# Mutating a minibinder against an SMI1/KNR4 family protein

The target is an SMI1/KNR4 family protein from Corynebacterium.

Target sequence: MLTPENFDRNEGVILTPYEFSDEQIAQATEGLPEWLPSEYKQFFKNFGDFKAPGFTLYSPLYSPQEMYFIRTGYRRFQEIFPPLTSDPENWIPIGHYDGFSYAAYHLMDSGQVEIGSYDFESDAYFNGPFSTLEDWINSYAK

Starting binder sequence: MSREEAKRELKKAVRRIKRLAEKYGLTLEERRKLAEEKIFNRARNVRELIKILSNMTEEEFEELVKEVR

The predicted pose of the binder on its target:
Amino acid sequence: MLTPENFDRNEGVILTPYEFSDEQIAQATEGLPEWLPSEYKQFFKNFGDFKAPGFTLYSPLYSPQEMYFIRTGYRRFQEIFPPLTSDPENWIPIGHYDGFSYAAYHLMDSGQVEIGSYDFESDAYFNGPFSTLEDWINSYAK
Amino acid sequence: MSREEAKRELKKAVRRIKRLAEKYGLTLEERRKLAEEKIFNRARNVRELIKILSNMTEEEFEELVKEVR
């Protein structure tokens, strides 16, 4: 369960309630791979943003022209950053720390999907991996 | 430029900028602002990004740090 109050003691960590319509979520996620976990769209039915130090979540809050709009951030990753990974089709970034580090879903050879904070320069997680978006968000509560 | 060559050059350029960010003690938020406002908004493709990162002098980097602090 995601509870905004769980982050009250974590400076700079904020989970913001908001309810996007199904149409807003569908527009924002248009063109993302079909393997995108359903939990991601479900998140935006209850929350508009998750902030952490140095991290910006992609969201339907932004206009489609902004780099933090979900499908726009995904396209920029695919167009500018695919050389950072050997299998760019198996990654869906959901937010940006800097130009080299992302929170992202990763589709594994097994068909399972993991999520975490990943540095594409060093090819390593610096937070995670986790099985769910909820687990990744709750990792910031500590 | 081949995909493998672009990967190699981009990682090299990124590693250099990370070392500069460490040298100047940038916080996570300062690194995000620098990347967003001064680097990635200027690039339309990987070739442009490599050029920007590779051609940035340490003096230019220091000036950008002042702008995001």

Every structure here, and every gain, loss or tie in binding, is a computational estimate rather than a measurement.

## 1. K18E+E36K

Put simply, K18E+E36K is predicted to make this binder stick to the target far less tightly. In the starting design, our first template, Lys18 on helix 1 forms salt bridges with target Asp119 and Glu121. Binder Glu36, on helix 2, packs against target Met67 and Tyr68 and hydrogen-bonds to the tyrosine.

The mutant cannot be placed reliably on the target, so its contacts are unknown. A glutamate facing acidic residues plausibly turns attraction into repulsion, but either charge reversal could be responsible. We keep the template.

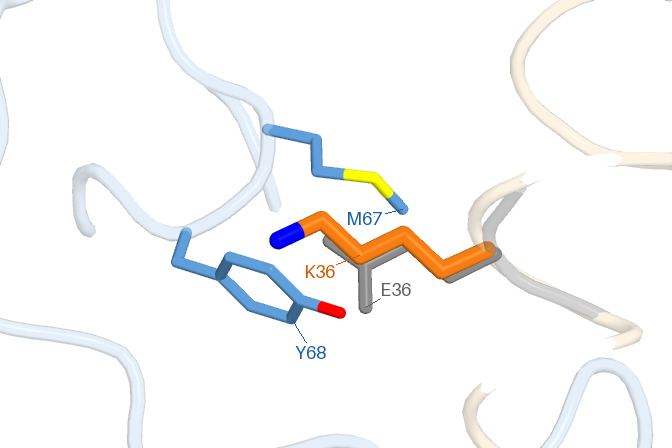
E36K, laid onto the earlier design's pose near target Met67 and Tyr68, with the old side chain in gray, the new one in orange and target residues in blue. Here and below, any dashes link polar atoms that lie close in one sampled model; the text goes by what most predictions agree on, which may be fewer bonds.

## 2. K18H+E36L+L49E

So, the K18H+E36L+L49E mutant versus the template: the mutant is predicted to bind far more weakly. No dependable pose emerges, but chemistry suggests several costs. Histidine at binder position 18 is shorter than lysine and mostly uncharged, while leucine at 36 cannot hydrogen-bond to target Tyr68. L49E puts a charge on helix 3 where leucine rested against target Phe81. The effects cannot be separated, and none of these mutations is kept.

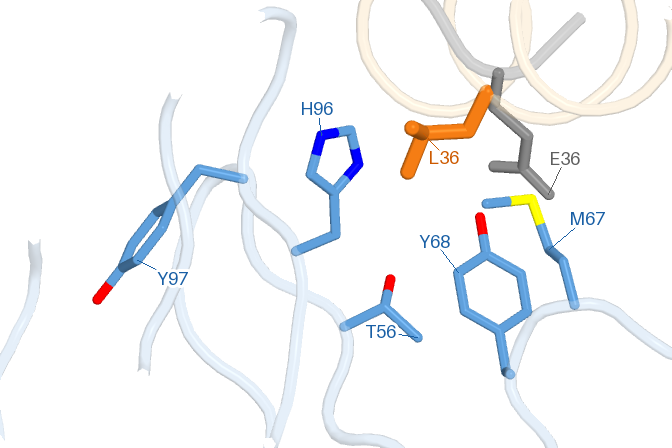
E36L with target Thr56, Met67, Tyr68, His96 and Tyr97.

## 3. V46M

Evaluated for its effect on binding, V46M is computed to be strongly unfavorable. Binder Val46, on helix 3, packs against target Pro83. Methionine is also nonpolar, yet the mutant has no trustworthy bound structure to explain the loss. Preserving hydrophobic character is evidently not enough here, and Val46 stays.

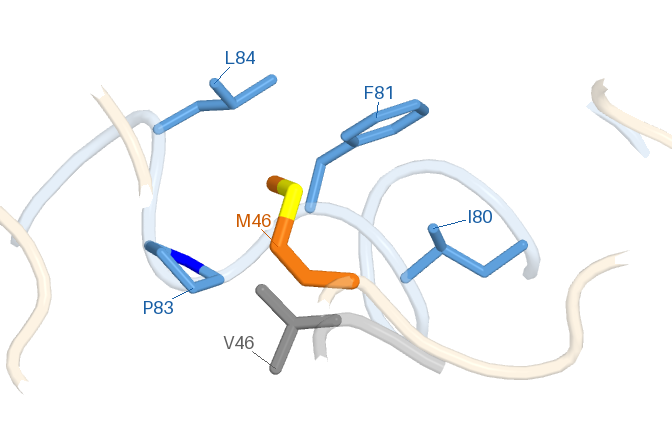
V46M with target Ile80, Phe81, Pro83 and Leu84.

## 4. V46K

Put simply, V46K is expected to make the binder stick less tightly. Lysine brings a charge to the nonpolar contact with target Pro83, and the pose is again uncertain. Charge cannot be the whole explanation, since uncharged methionine also fails. Both side chains are long and flexible, so they may fit less well than compact valine. The template is unchanged.

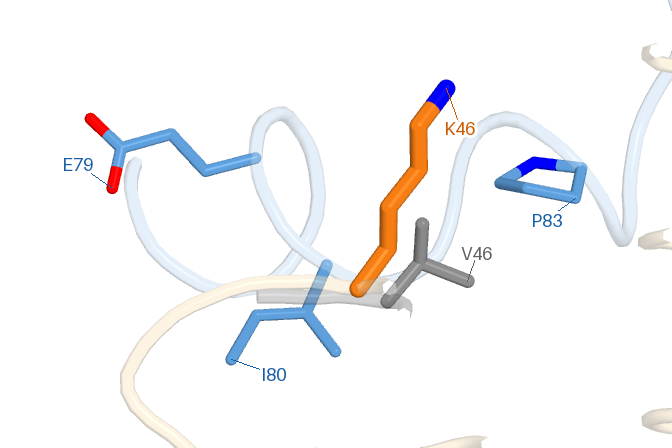
V46K with target Glu79, Ile80 and Pro83.

## 5. K7G

So, K7G versus the template: the mutant binds more tightly in the prediction. Binder Lys7, on helix 1, lies against target Pro83, whereas glycine only grazes Pro83 and Leu84. Meanwhile binder Arg3, a turn away, gains packing on target Pro82 and Pro83, and binder Leu49 loses its contact with target Phe81.

Glycine usually destabilizes a helix, but removing the long side chain may let the start of this one settle against the target's prolines. K7G becomes the template.

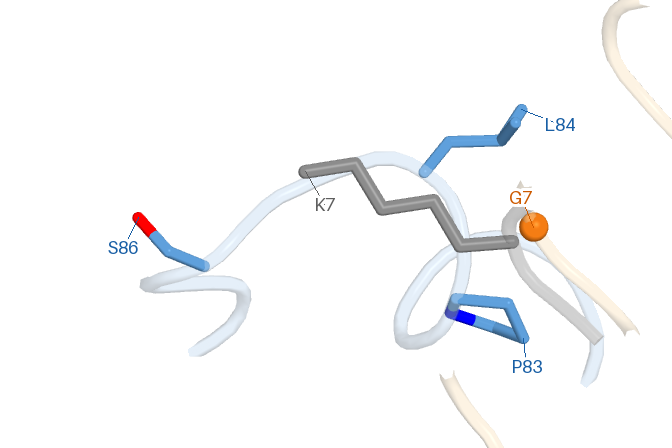
K7G with target Pro83, Leu84 and Ser86.

## 6. L10I+R32M+V46W

For L10I+R32M+V46W, the computed effect on binding is about neutral. On helix 1, Leu10 packs against target Leu84 and Phe100, while isoleucine touches Pro83 and Leu84 instead. On helix 2, Arg32 lies along target Gly54, Phe55 and Tyr97 and hydrogen-bonds to Tyr68; methionine retains only Gly54 and Tyr97. Binder Trp46 keeps target Pro83 and adds Ile80, while binder Leu53 loses target Phe100.

Gains and losses may cancel. Tryptophan's accommodation also suggests that bulk alone is not the difficulty at position 46. With no advantage, the mutant is set aside.

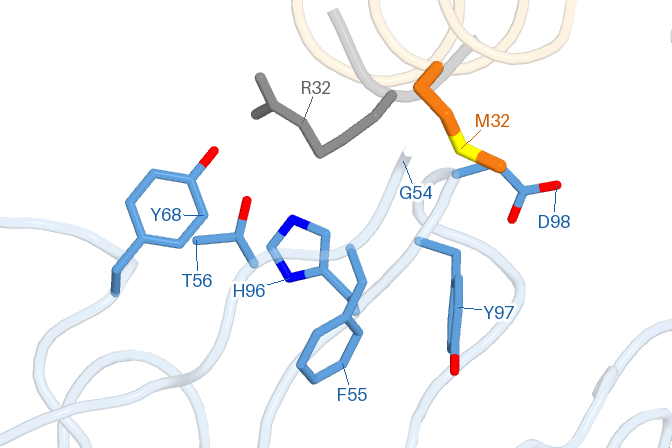
R32M with target Gly54, Phe55, Thr56, Tyr68, His96, Tyr97 and Asp98.

## 7. K18Y

Put simply, K18Y makes the modelled binder stick far less tightly. Here binder position 18 changes alone, and that is enough to leave the pose unresolved. Tyrosine can hydrogen-bond, but it has no positive charge to pair with target Asp119 and Glu121. Losing those salt bridges is the likely cause, and may also contribute in mutants 1 and 2. Lys18 stays.

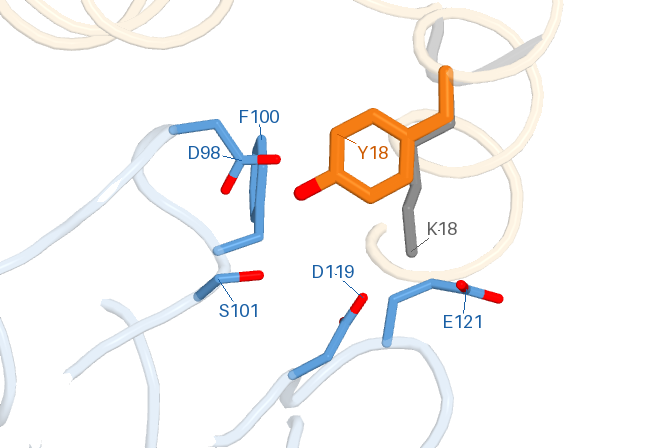
K18Y, laid onto the earlier design's pose, with target Asp98, Phe100, Ser101, Asp119 and Glu121.

## 8. L28Q+R31H

So, L28Q+R31H versus the template: weaker binding is predicted for the mutant. Both positions lie on helix 2, at the margin of the interface. Binder residue 28 only brushes target Pro53 and Gly54, whether it is leucine or glutamine. Binder Arg31 has little contact with target Asp98, while histidine packs against it.

These contacts do not explain the decline. Giving up a positive charge near the aspartate could matter, but so could the loss of leucine. Neither mutation is carried forward.

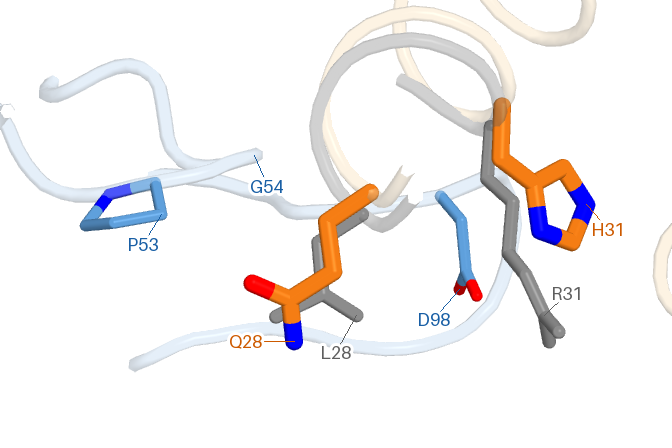
L28Q+R31H with target Pro53, Gly54 and Asp98.

## 9. A6P

The predicted effect of A6P on binding is unfavorable. Binder Ala6 sits against target Pro83, a contact that nearly vanishes with proline. Binder Arg3 also loses its hydrogen bonds to the backbone of target Pro82 and Thr85. Proline lacks the amide hydrogen that helical bonding uses, so it may distort the start of helix 1 and displace Arg3. We retain alanine.

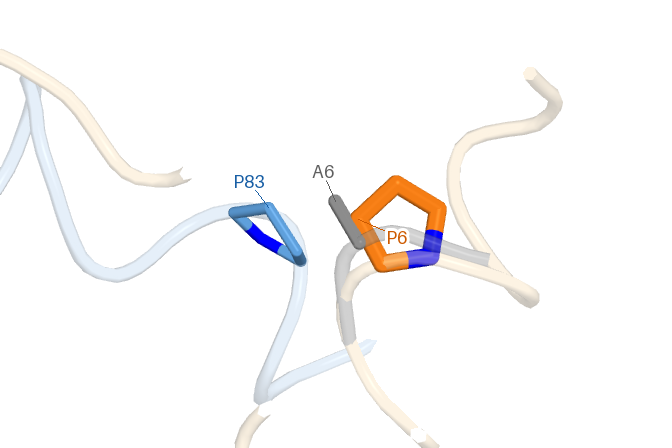
A6P with target Pro83.

## 10. L10P+L53F

Put simply, L10P+L53F is predicted to loosen the binder's hold greatly. In the template, Leu10 packs against target Leu84 and Phe100, and Leu53 on helix 3 also meets Phe100. The mutant yields no credible pose. A proline in the middle of helix 1 could disrupt the fold, and the larger phenylalanine could crowd its neighbors, but neither is tested alone. Both leucines stay.

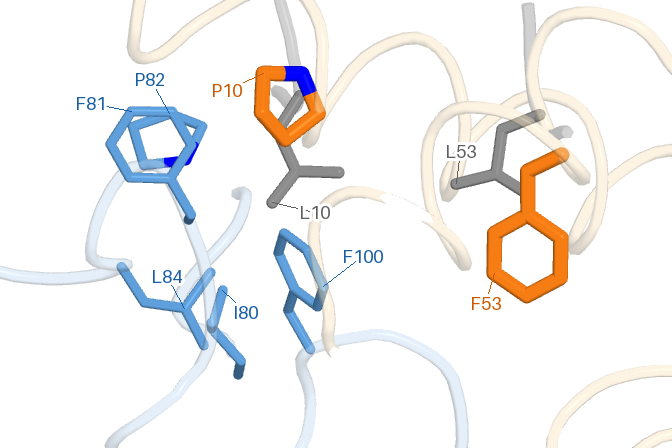
L10P+L53F with target Ile80, Phe81, Pro82, Leu84 and Phe100.

## 11. R32V

So, R32V versus the template: the mutant is computed to bind more weakly. Valine at binder position 32 still touches target Gly54 and Tyr97 and adds Asp98, but gives up Phe55 and the hydrogen bond to Tyr68. Binder Glu36 loses its own bond to target Tyr68, and binder Arg3 comes off target Pro83.

Methionine also lacks the hydrogen bond, yet mutant 6 holds level, albeit with other mutations present. Valine's short reach and poor helix propensity may therefore matter as well as its lack of polarity. The template stands.

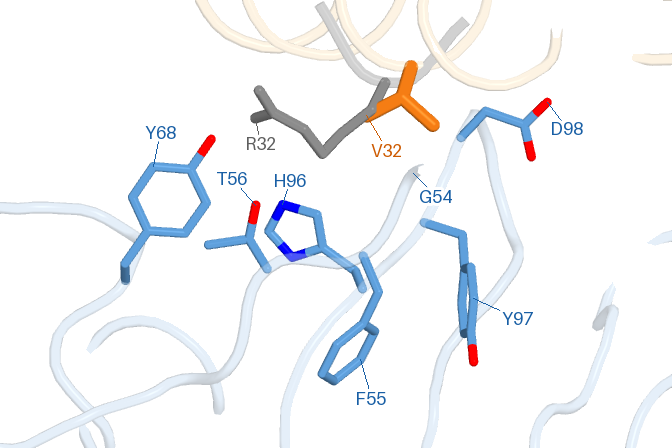
R32V with target Gly54, Phe55, Thr56, Tyr68, His96, Tyr97 and Asp98.

## 12. R32K

Evaluated for binding, R32K comes out favorable in the prediction. Lysine keeps arginine's packing on target Gly54, Phe55 and Tyr97 and its hydrogen bond to Tyr68. It also packs against and hydrogen-bonds to target Thr56, while binder Glu29 gains packing on target Gly54.

Lysine preserves length and charge, and its smaller tip seems to fit better among these polar groups. R32K joins K7G in the template.

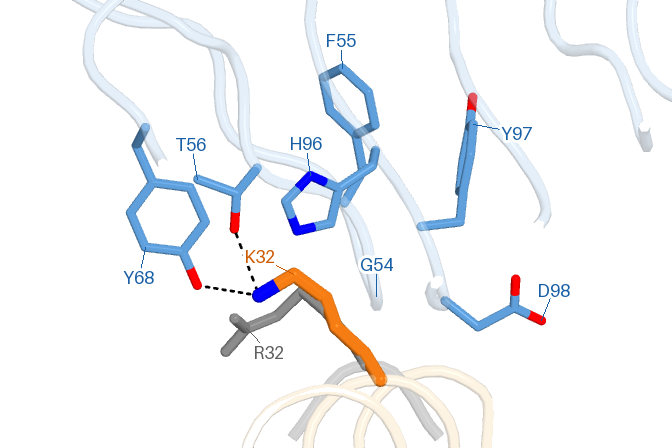
R32K with target Gly54, Phe55, Thr56, Tyr68, His96, Tyr97 and Asp98.

## 13. K18Y

Put simply, K18Y on the updated template is predicted to make the binder stick far less tightly. As before, the salt bridges to target Asp119 and Glu121 are no longer possible, and no reliable pose is found. The improvement on helix 2 apparently cannot make up for that loss on helix 1, so we keep Lys18.

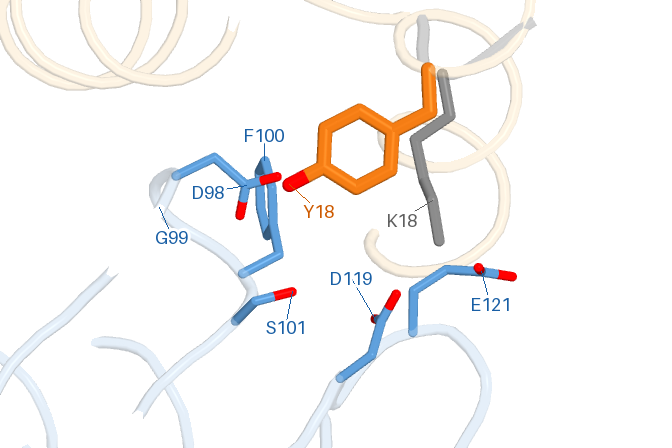
K18Y, laid onto the earlier design's pose, with target Asp98, Gly99, Phe100, Ser101, Asp119 and Glu121.

## 14. V14M+E29D+N45D

So, V14M+E29D+N45D versus the template: the mutant is expected to bind more tightly. Binder Val14, on helix 1, packs against target Phe100 and Glu121; methionine keeps these and extends to Phe81 and Leu84. Binder Asp29 preserves the hydrogen bond to the backbone of target Gly54 but loses the packing there. In a binder loop, Asn45 has no lasting target contact, and aspartate just skims target Ile80.

Elsewhere, binder Lys18 gains packing on target Glu121, binder Leu28 settles on target Pro53, and the backbone of binder Ala43 hydrogen-bonds to target Arg76. Binder Leu10 and Leu49 lose target Phe100. Methionine's fuller coverage of the hydrophobic patch is an appealing explanation, but its contribution is not isolated. All three mutations enter the template.

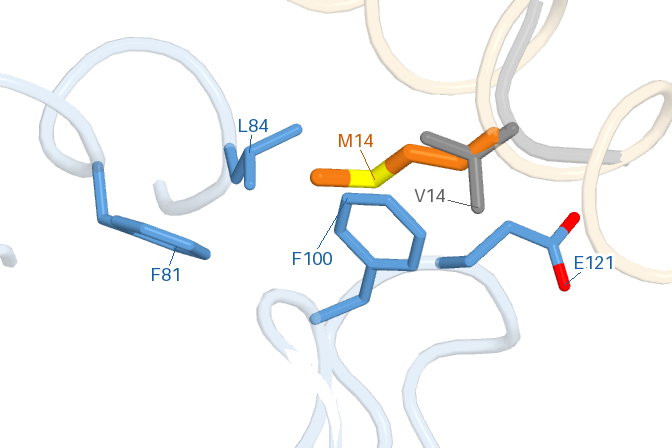
V14M with target Phe81, Leu84, Phe100 and Glu121.

## 15. A35S+K38L

The computed verdict on A35S+K38L is favorable for binding. Both mutations are on helix 2. Binder Ala35 packs against target Asp98, and serine keeps that contact while hydrogen-bonding to the backbone of Asp98 and Gly99. Binder position 38 makes no persistent target contact as either lysine or leucine.

Nearby, binder Lys32 trades packing on target Thr56 for His96. Binder Ile39 gains packing on target Gly99 and takes over from binder Phe40 in making a backbone hydrogen bond to target Arg76. A small hydroxyl plausibly suits the target's exposed loop backbone, though Leu38 could help indirectly. Both mutations are kept.

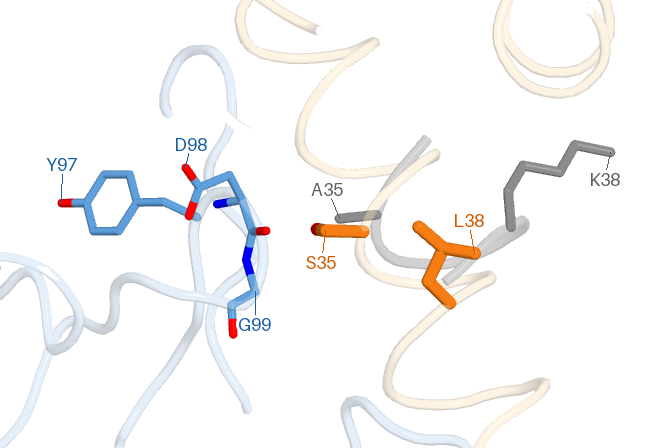
A35S+K38L with target Tyr97, Asp98 and Gly99.

## 16. K18D+R44E+V68I

Put simply, K18D+R44E+V68I is predicted to weaken the binder's grip sharply. Binder Lys18 packs on target Phe100 and Glu121 and forms salt bridges with Asp119 and Glu121. Aspartate instead puts a negative charge close to target Asp98 and Glu121. In the binder loop, Arg44 makes a backbone hydrogen bond to target Arg76, which Glu44 scarcely contacts. Binder residue 68, on helix 4, has no stable target contact before or after.

Binder Met14 also slips off target Phe81, Leu84 and Glu121 toward Gly99. New packing of binder Leu10 on target Phe100 and binder Arg31 on target Asp98 does not compensate. Repulsion at position 18 fits the earlier results, although the other mutations may contribute. The template is retained.

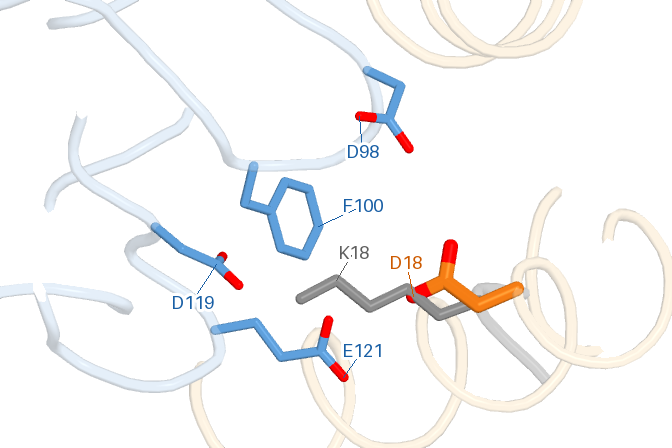
K18D with target Asp98, Phe100, Asp119 and Glu121.

## 17. R31E

So, R31E versus the template: the mutant binds far more weakly in the model. Binder Arg31 makes only glancing contact with target Asp98. Glutamate packs against that residue, bringing like charges together, and distant binder Arg3 loses target Pro88. Repulsion is the likely cause, suggesting that even a peripheral residue must suit the local charge. Arg31 stays.

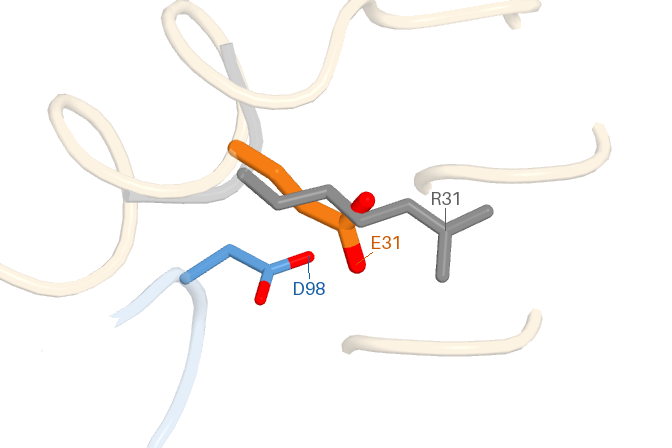
R31E with target Asp98.

## The resulting design

The best design is mutant 15, which carries K7G+V14M+E29D+R32K+A35S+K38L+N45D. It is predicted to bind far better than the starting design, with a confidently modelled interface.

Final binder sequence: MSREEAGRELKKAMRRIKRLAEKYGLTLDERKKLSEELIFNRARDVRELIKILSNMTEEEFEELVKEVR

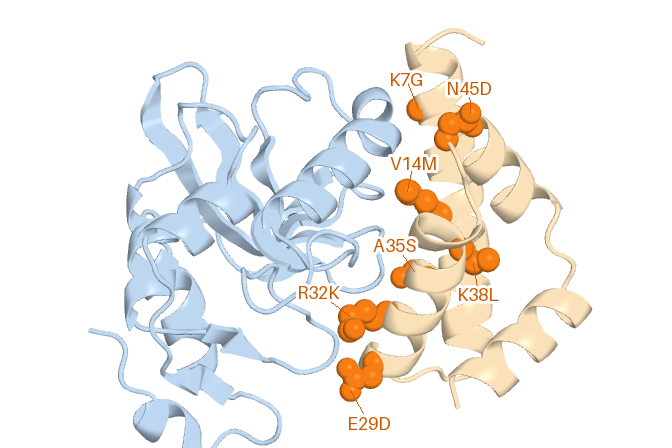
The whole final complex, with the target in pale blue, the binder in pale orange and side chains that differ from the start as orange spheres.

## What this target wants from a binder

The predictions favor positive charge facing the target's acidic residues. Binder Lys18, paired with target Asp119 and Glu121, has the strongest support, since every mutant that replaces it fares far worse. Binder Lys11 and Arg15 add salt bridges to target Asp123 and Glu121, respectively, though neither is tested by mutation.

Against the target's hydrophobic patch of Phe81, Pro83, Leu84 and Phe100, the models favor nonpolar side chains: binder Ala6, Leu10, Met14, Ile17 and Val46. Glycine is preferred to lysine at binder position 7, apparently making room for Arg3 to lie along the target's prolines.

On helix 2, the predictions favor a long, positively tipped Lys32 reaching target Thr56 and, with less direct evidence, a small polar Ser35 meeting the backbone of target Asp98 and Gly99. Binder Glu36 hydrogen-bonds to target Tyr68 and His96, with binder Phe40 packing alongside. The backbone of binder Ile39, Ala43 and Arg44 engages target Arg76, so the shape of that stretch probably matters.

The predictions argue against acidic residues at binder positions 18 and 31, tyrosine at 18, proline within helix 1, valine at 32, and methionine or lysine at 46.